# Reshaping an antibody against a Thoeris anti-defense 2-like protein

An arginine on a target loop, held between an aspartate from the antibody's heavy chain and a glutamate from its light chain, is the landmark of this site. The target is a Thoeris anti-defense 2-like domain-containing protein from Bacilli.

Target sequence, possibly a single domain: MNIAEAARISKKTQKGITRKSWTPKGPTILPTNTKSGCIVELYRLHDSLTPRWQPSADDLLADDWEPVGYLDKRD

Starting antibody Fv: VH: QVQLVQSGAEVKKPGASVKVSCKASGYLSTYSQTEWVRQAPRQGLEWMGEISQRRGSTRLNQKFKDRVTMTRDTSTSTVYMELSSLRSEDTAVYYCARRDFLDDEEYWGQGTLVTVSS VL: DIVMTQTPLSLSVTPGQPASISCRSSQSLEHEYVPNLLYWYLHKPGQPPQLLIYEVSNRYSGVPDRFSGSGSGTDFTLKISRVEAEDVGVYYCMQSTLPPHTFGGGTKVEIK

All structures and binding changes here are computed predictions, not measurements. Antibody residues carry HC (heavy chain) or LC (light chain), unprefixed residues are the target's, and numbering is sequential along each chain. Each candidate is built on and compared with the incumbent, the best design so far.

## HC phenylalanine 101 to leucine, LC proline 35 to asparagine

HC Phe101 rests against Ile39, Leu49 and Pro51, and LC Pro35 against Arg52 and Gln54. Should this candidate count as a gain in binding?

Yes, it gains predicted binding and becomes the incumbent. HC Leu101 keeps the same contacts, LC Asn35 touches only Gln54, and HC Arg54 adds a hydrogen bond to the Tyr70 backbone. Leucine may fit the hydrophobic patch more comfortably, though either replacement could be responsible.

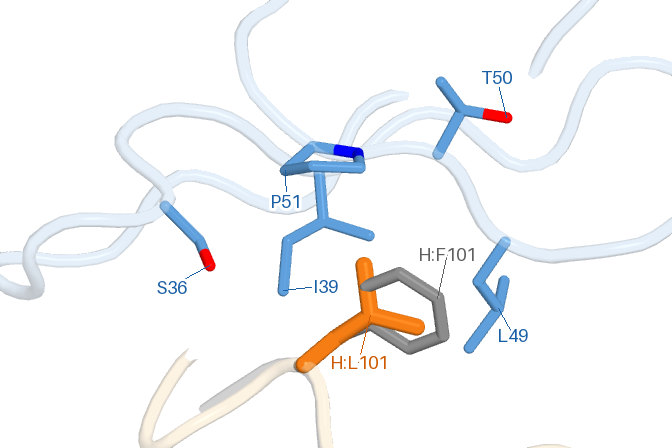
HC phenylalanine 101 to leucine beside Ile39, Leu49 and Pro51, with the old side chain gray, the new orange and target residues blue. Dashes in these pictures mark polar contacts in a single prediction; the text goes by what most predictions agree on, which may be fewer bonds.

## HC arginine 59 to threonine, LC valine 34 to isoleucine

HC Arg59 hydrogen-bonds to Ser48, while LC Val34 contacts Val40 and Thr50. Would these replacements make the binder better?

Probably not; the prediction is worse. HC Thr59 touches His46 instead, and LC Ile34 keeps valine's partners. Threonine may be too short to reach Ser48.

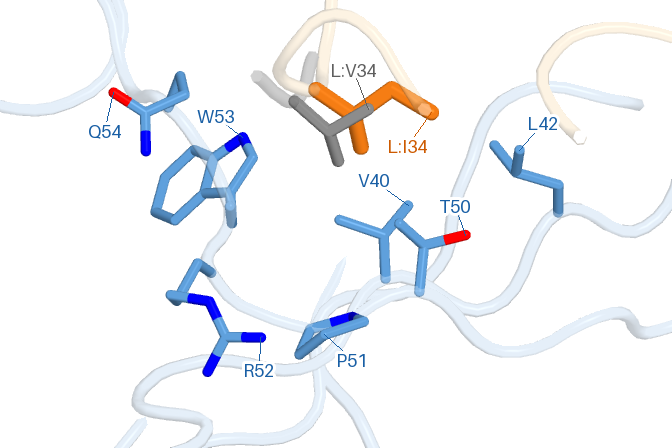
LC valine 34 to isoleucine near Val40 and Thr50.

## HC glutamine 33 to threonine, HC serine 57 to glycine

HC Gln33 grazes Asp47, Ser48 and Leu49, and HC Ser57 brushes His46. What happens when both shrink?

Predicted binding stays about level, and the incumbent remains. HC Thr33 has no steady contact, HC Gly57 still brushes His46, and the HC Arg55 backbone bonds to Asp47. Small losses and gains may cancel.

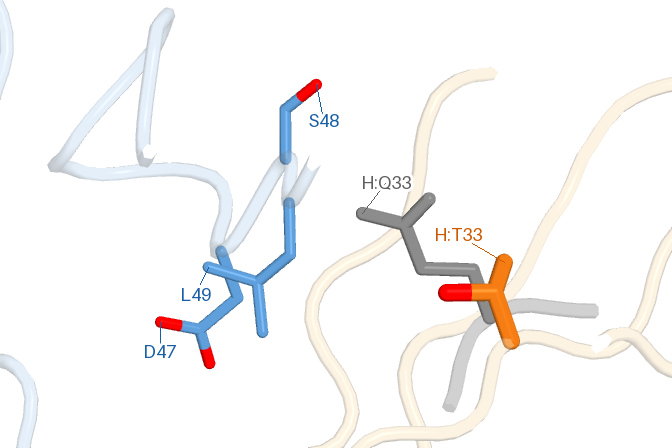
HC glutamine 33 to threonine near Asp47, Ser48 and Leu49.

## HC arginine 54 to isoleucine, HC serine 57 to arginine

HC Arg54 pairs with Glu41 and bonds to the Tyr70 backbone; HC Ser57 skims His46. Could this exchange boost affinity?

No, modelled binding is roughly unchanged, so neither replacement is kept. HC Ile54 only grazes Leu71 and Asp72, but HC Arg57 pairs with Asp47 and bonds to the Arg74 backbone. One salt bridge seems to substitute for another.

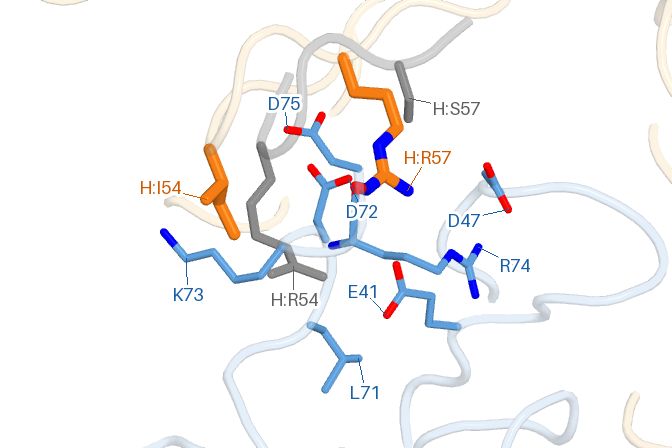
HC arginine 54 to isoleucine and HC serine 57 to arginine near Glu41, Asp47 and Arg74.

## HC glutamine 33 to asparagine, LC asparagine 35 to isoleucine

HC Gln33 lightly touches Asp47 through Leu49, and LC Asn35 meets Gln54. Can I order this candidate without worrying about losing binding?

No, binding is predicted to drop. Both new residues keep those contacts, so the cause is unclear, although HC Arg54 loses Tyr70 and LC His31 loses Leu42.

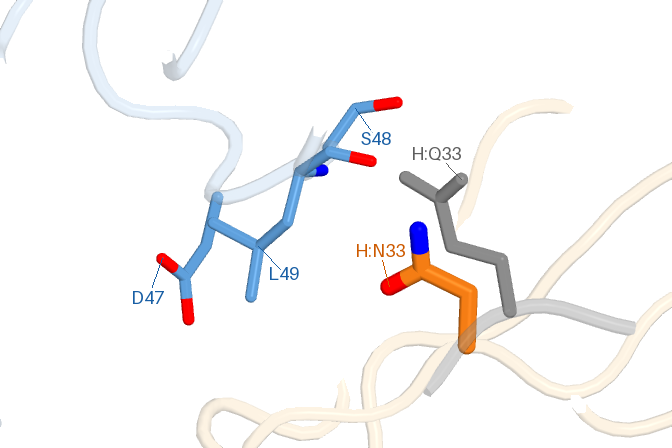
HC glutamine 33 to asparagine near Asp47, Ser48 and Leu49.

## HC arginine 55 to asparagine, HC leucine 101 to phenylalanine

HC Arg55 pairs with Glu41 and touches Leu45; HC Leu101 covers Ile39, Leu49 and Pro51. Is this a gain-of-binding candidate?

No, it loses predicted binding. HC Asn55 merely brushes Asp47, while HC Phe101 covers the same patch. The lost salt bridge is a plausible cause, but restoring phenylalanine may contribute.

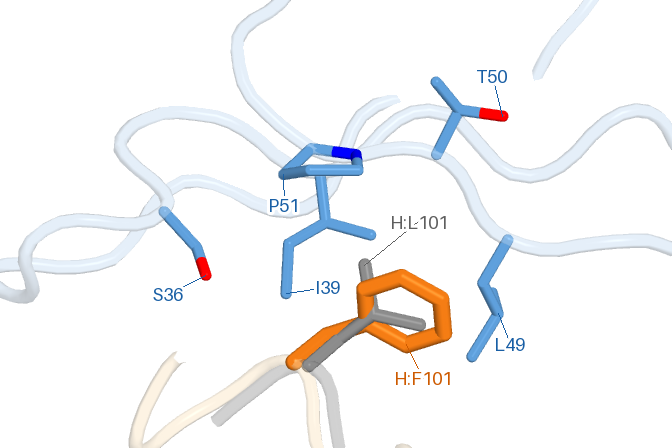
HC leucine 101 to phenylalanine beside Ile39, Leu49 and Pro51.

## HC arginine 59 to histidine, LC asparagine 35 to lysine

HC Arg59 bonds to Ser48, and LC Asn35 lies against Gln54. Would this pair improve the binder?

Probably not; it looks worse in the model. HC His59 bonds to the Leu45 and His46 backbones and touches Ser48, LC Lys35 keeps Gln54, and HC Arg54 loses Tyr70. These mixed changes offer no clear explanation.

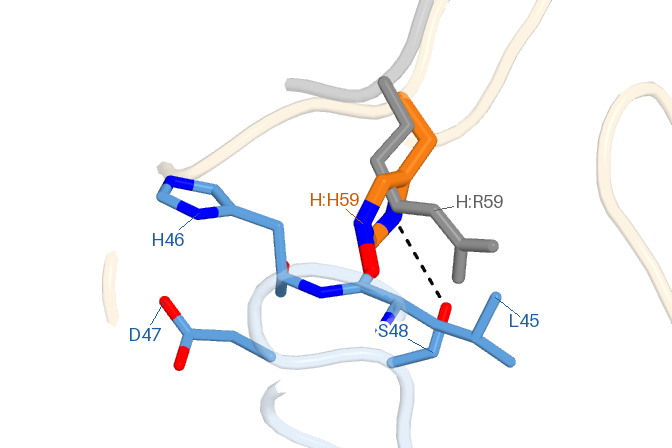
HC arginine 59 to histidine near Leu45, His46 and Ser48.

## HC glutamine 33 to isoleucine, HC arginine 55 to tyrosine

HC Gln33 skims Asp47 through Leu49, while HC Arg55 engages Glu41 and Leu45. How does binding respond to replacing them?

It is predicted to deteriorate. HC Ile33 leans on Leu49 and HC Tyr55 hydrogen-bonds to Glu41, while contacts with Trp22 and Tyr70 are lost elsewhere. A neutral hydrogen bond may be a poor substitute for charge pairing.

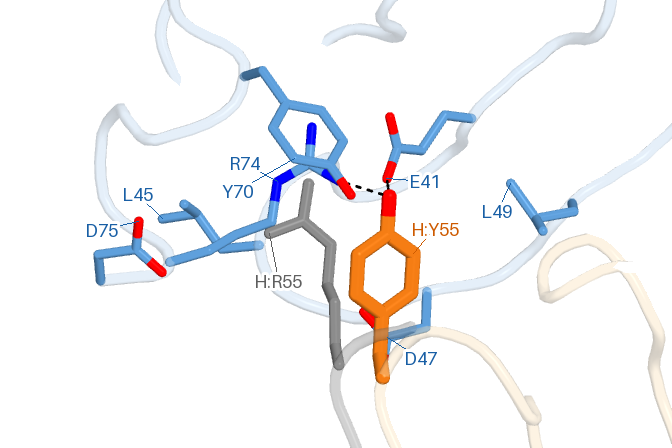
HC arginine 55 to tyrosine near Glu41, Leu45 and Asp47.

## HC leucine 102 to aspartate, LC asparagine 35 to proline

HC Leu102 grazes Thr34 and Ile39, and LC Asn35 touches Gln54. Could these replacements strengthen binding?

No, predicted binding falls sharply. HC Asp102 meets Thr34, and LC Pro35 touches Arg52 and Gln54, while LC Tyr54 and LC Glu55 lose their packing against Arg52. Rigid proline may disturb that neighborhood, though its effect is not isolated.

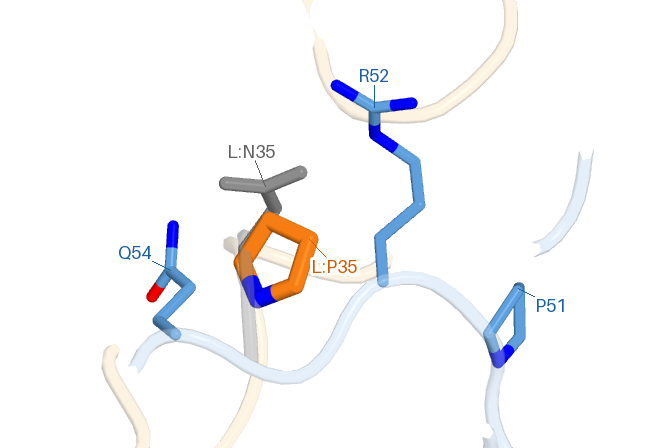
LC asparagine 35 to proline near Arg52 and Gln54.

## HC tyrosine 31 to glutamine, HC arginine 55 to tyrosine

HC Tyr31 touches Leu30 and bonds to the Leu71 and Asp72 backbones; HC Arg55 pairs with Glu41. Can I make both replacements without sacrificing binding?

No, binding is expected to drop. HC Gln31 makes only glancing contacts, and HC Tyr55 again hydrogen-bonds to Glu41. Losing aromatic packing, positive charge or both may be the cost.

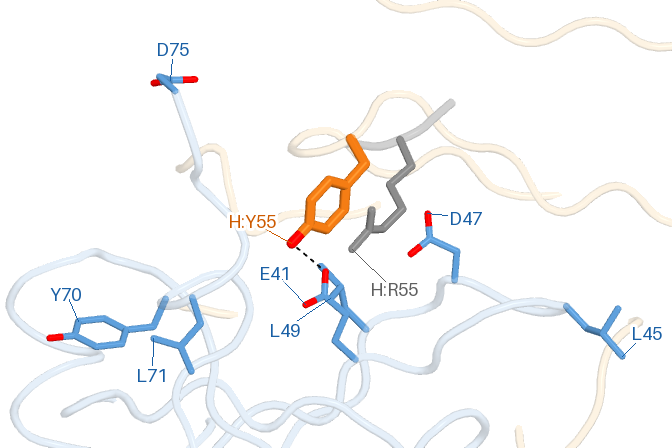
HC arginine 55 to tyrosine near Glu41, Leu45 and Leu49.

## HC glutamine 33 to threonine, HC aspartate 104 to tyrosine

HC Gln33 brushes Asp47 through Leu49; HC Asp104 touches Lys35 and forms a salt bridge with Arg52. Should this candidate be considered a gain?

No, predicted binding is far worse. The antibody cannot be placed reliably, so its contacts are unknown. Since HC Thr33 is tolerated in an earlier pairing, suspicion falls on swapping a small acid for a bulky ring between basic residues.

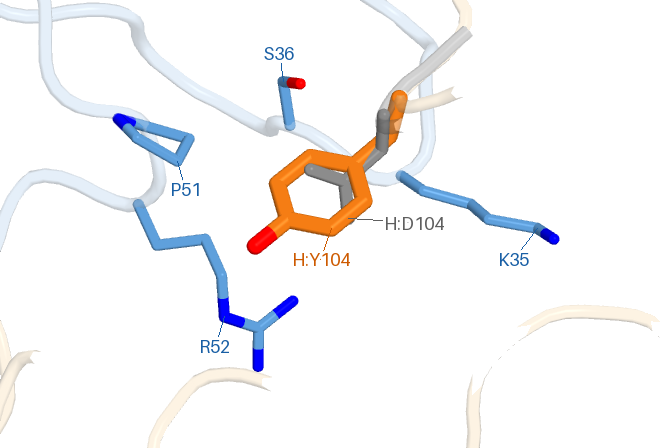
HC aspartate 104 to tyrosine near Lys35 and Arg52.

## HC leucine 101 to glutamate, HC aspartate 104 to serine

HC Leu101 covers Ile39, Leu49 and Pro51, while HC Asp104 pairs with Arg52. Would moving the negative charge help?

Probably not; modelled binding is worse. HC Glu101 puts a charge against that hydrophobic patch, and HC Ser104 trades the salt bridge for hydrogen bonds to Ser36. Either could be unfavorable.

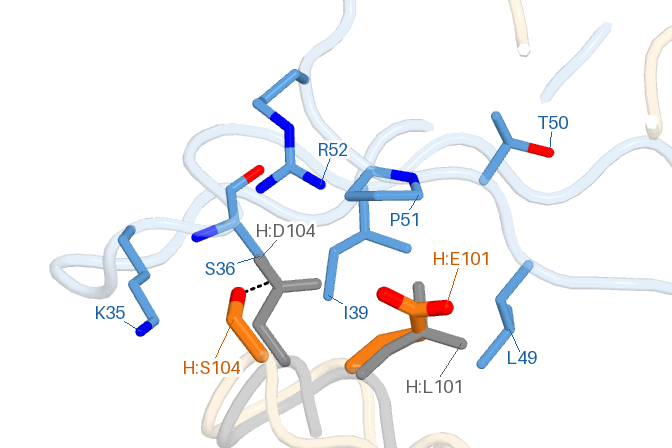
HC leucine 101 to glutamate and HC aspartate 104 to serine near Ser36, Ile39 and Arg52.

## LC tyrosine 33 to threonine, LC valine 34 to glutamate

LC Tyr33 nestles against Trp22, Pro27 and Leu42, and LC Val34 against Val40 and Thr50. What happens when both change?

Predicted binding deteriorates greatly, and no dependable arrangement of the complex emerges. Removing a ring and adding a charge probably both suit this largely nonpolar surface poorly.

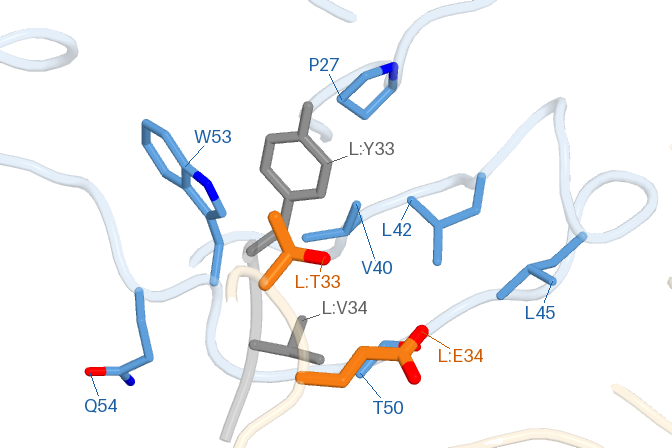
LC tyrosine 33 to threonine and LC valine 34 to glutamate near Pro27, Val40 and Leu42.

## HC serine 52 to glycine, LC asparagine 36 to isoleucine

Neither original residue steadily touches the target. Could replacing them boost affinity?

Yes, predicted binding rises, making this the incumbent. HC Gly52 grazes Asp47, which also gains contacts with HC Ser57 and the HC Arg55 backbone; LC Ile36 makes no steady contact. Glycine may let its loop settle closer, though isoleucine could help indirectly.

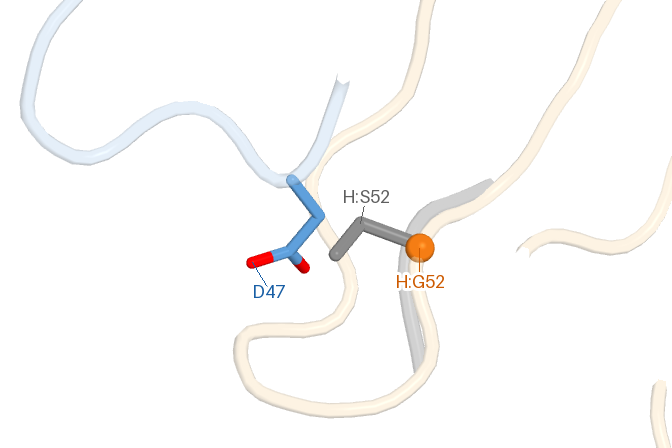
HC serine 52 to glycine near Asp47.

## HC glutamine 33 to threonine, LC asparagine 35 to threonine

HC Gln33 now bonds to the Asp47 and Leu49 backbones, and LC Asn35 still touches Gln54. Can I order this pair and expect binding to hold?

No, computed binding drops. HC Thr33 only brushes Asp47, while LC Thr35 keeps Gln54. Glutamine's reach may matter more now that it makes hydrogen bonds.

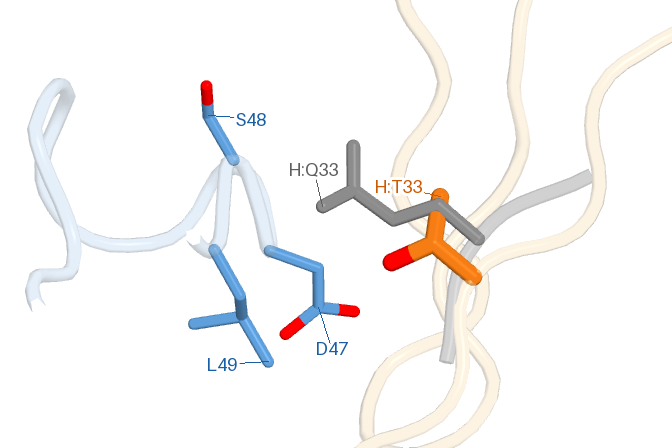
HC glutamine 33 to threonine near Asp47, Ser48 and Leu49.

## HC leucine 102 to aspartate, LC histidine 31 to asparagine

HC Leu102 skims Thr34 and Ile39, and LC His31 rests on Leu42. Does this candidate count as a gain?

Yes, it gains predicted binding, and both replacements are kept. HC Asp102 bonds backbone to backbone with Lys35, LC Asn31 has no steady contact, and HC Tyr31 shifts from Leu30 to Thr32, Thr34 and Ile39. Aspartate may suit the nearby lysine, but its poor showing alongside LC Pro35 suggests that the accompanying replacement matters.

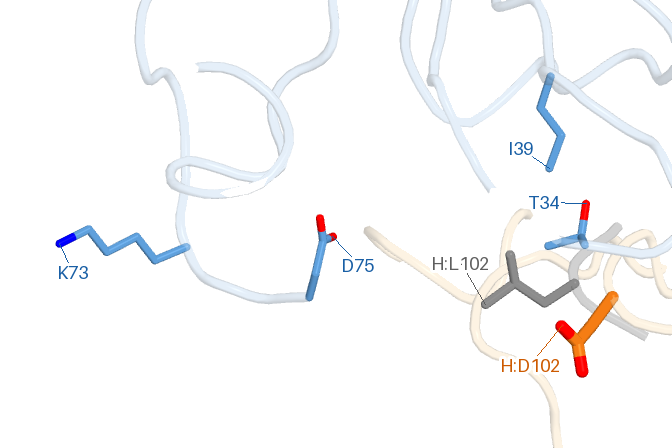
HC leucine 102 to aspartate near Thr34 and Ile39.

## What this target wants from a binder

That last candidate is the best overall, with a confidently modelled interface and far better predicted binding than the start. It carries HC Gly52, HC Leu101, HC Asp102, LC Asn31, LC Asn35 and LC Ile36.

Final sequence: VH: QVQLVQSGAEVKKPGASVKVSCKASGYLSTYSQTEWVRQAPRQGLEWMGEIGQRRGSTRLNQKFKDRVTMTRDTSTSTVYMELSSLRSEDTAVYYCARRDLDDDEEYWGQGTLVTVSS VL: DIVMTQTPLSLSVTPGQPASISCRSSQSLENEYVNILLYWYLHKPGQPPQLLIYEVSNRYSGVPDRFSGSGSGTDFTLKISRVEAEDVGVYYCMQSTLPPHTFGGGTKVEIK

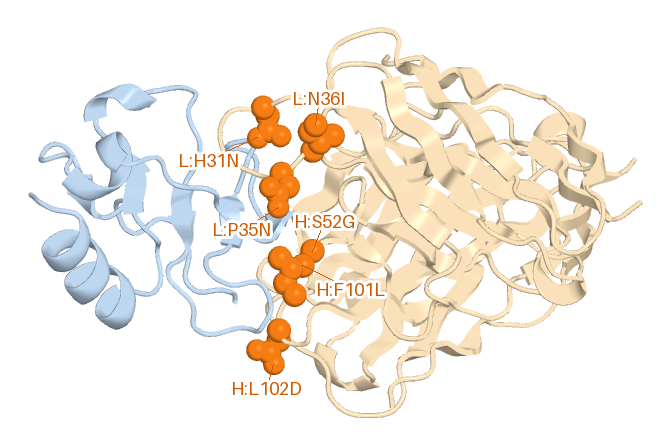
The final complex, with the target pale blue, the binder pale orange and side chains that differ from the start as orange spheres.

The predictions favor two hydrophobic anchors: HC Leu101 on Ile39, Leu49 and Pro51, and aromatic LC Tyr33 with compact LC Val34 across Trp22, Pro27, Val40 and Leu42. Around them, they favor complementary charges, with HC Asp104 and LC Glu55 at Arg52, and HC Arg54 and HC Arg55 near Glu41 and Asp47. The best design also has long, polar HC Gln33 and HC Arg59 reaching the stretch around Ser48, HC Tyr31 against Ile39, tiny HC Gly52 beside Asp47, and LC Asn35 at Gln54.

The predictions discourage charges on the hydrophobic anchors, a bulky replacement for HC Asp104, neutral replacements for HC Arg55, and changes to HC Arg59 or LC Asn35. Because every candidate pairs two replacements, each single-position preference remains an inference.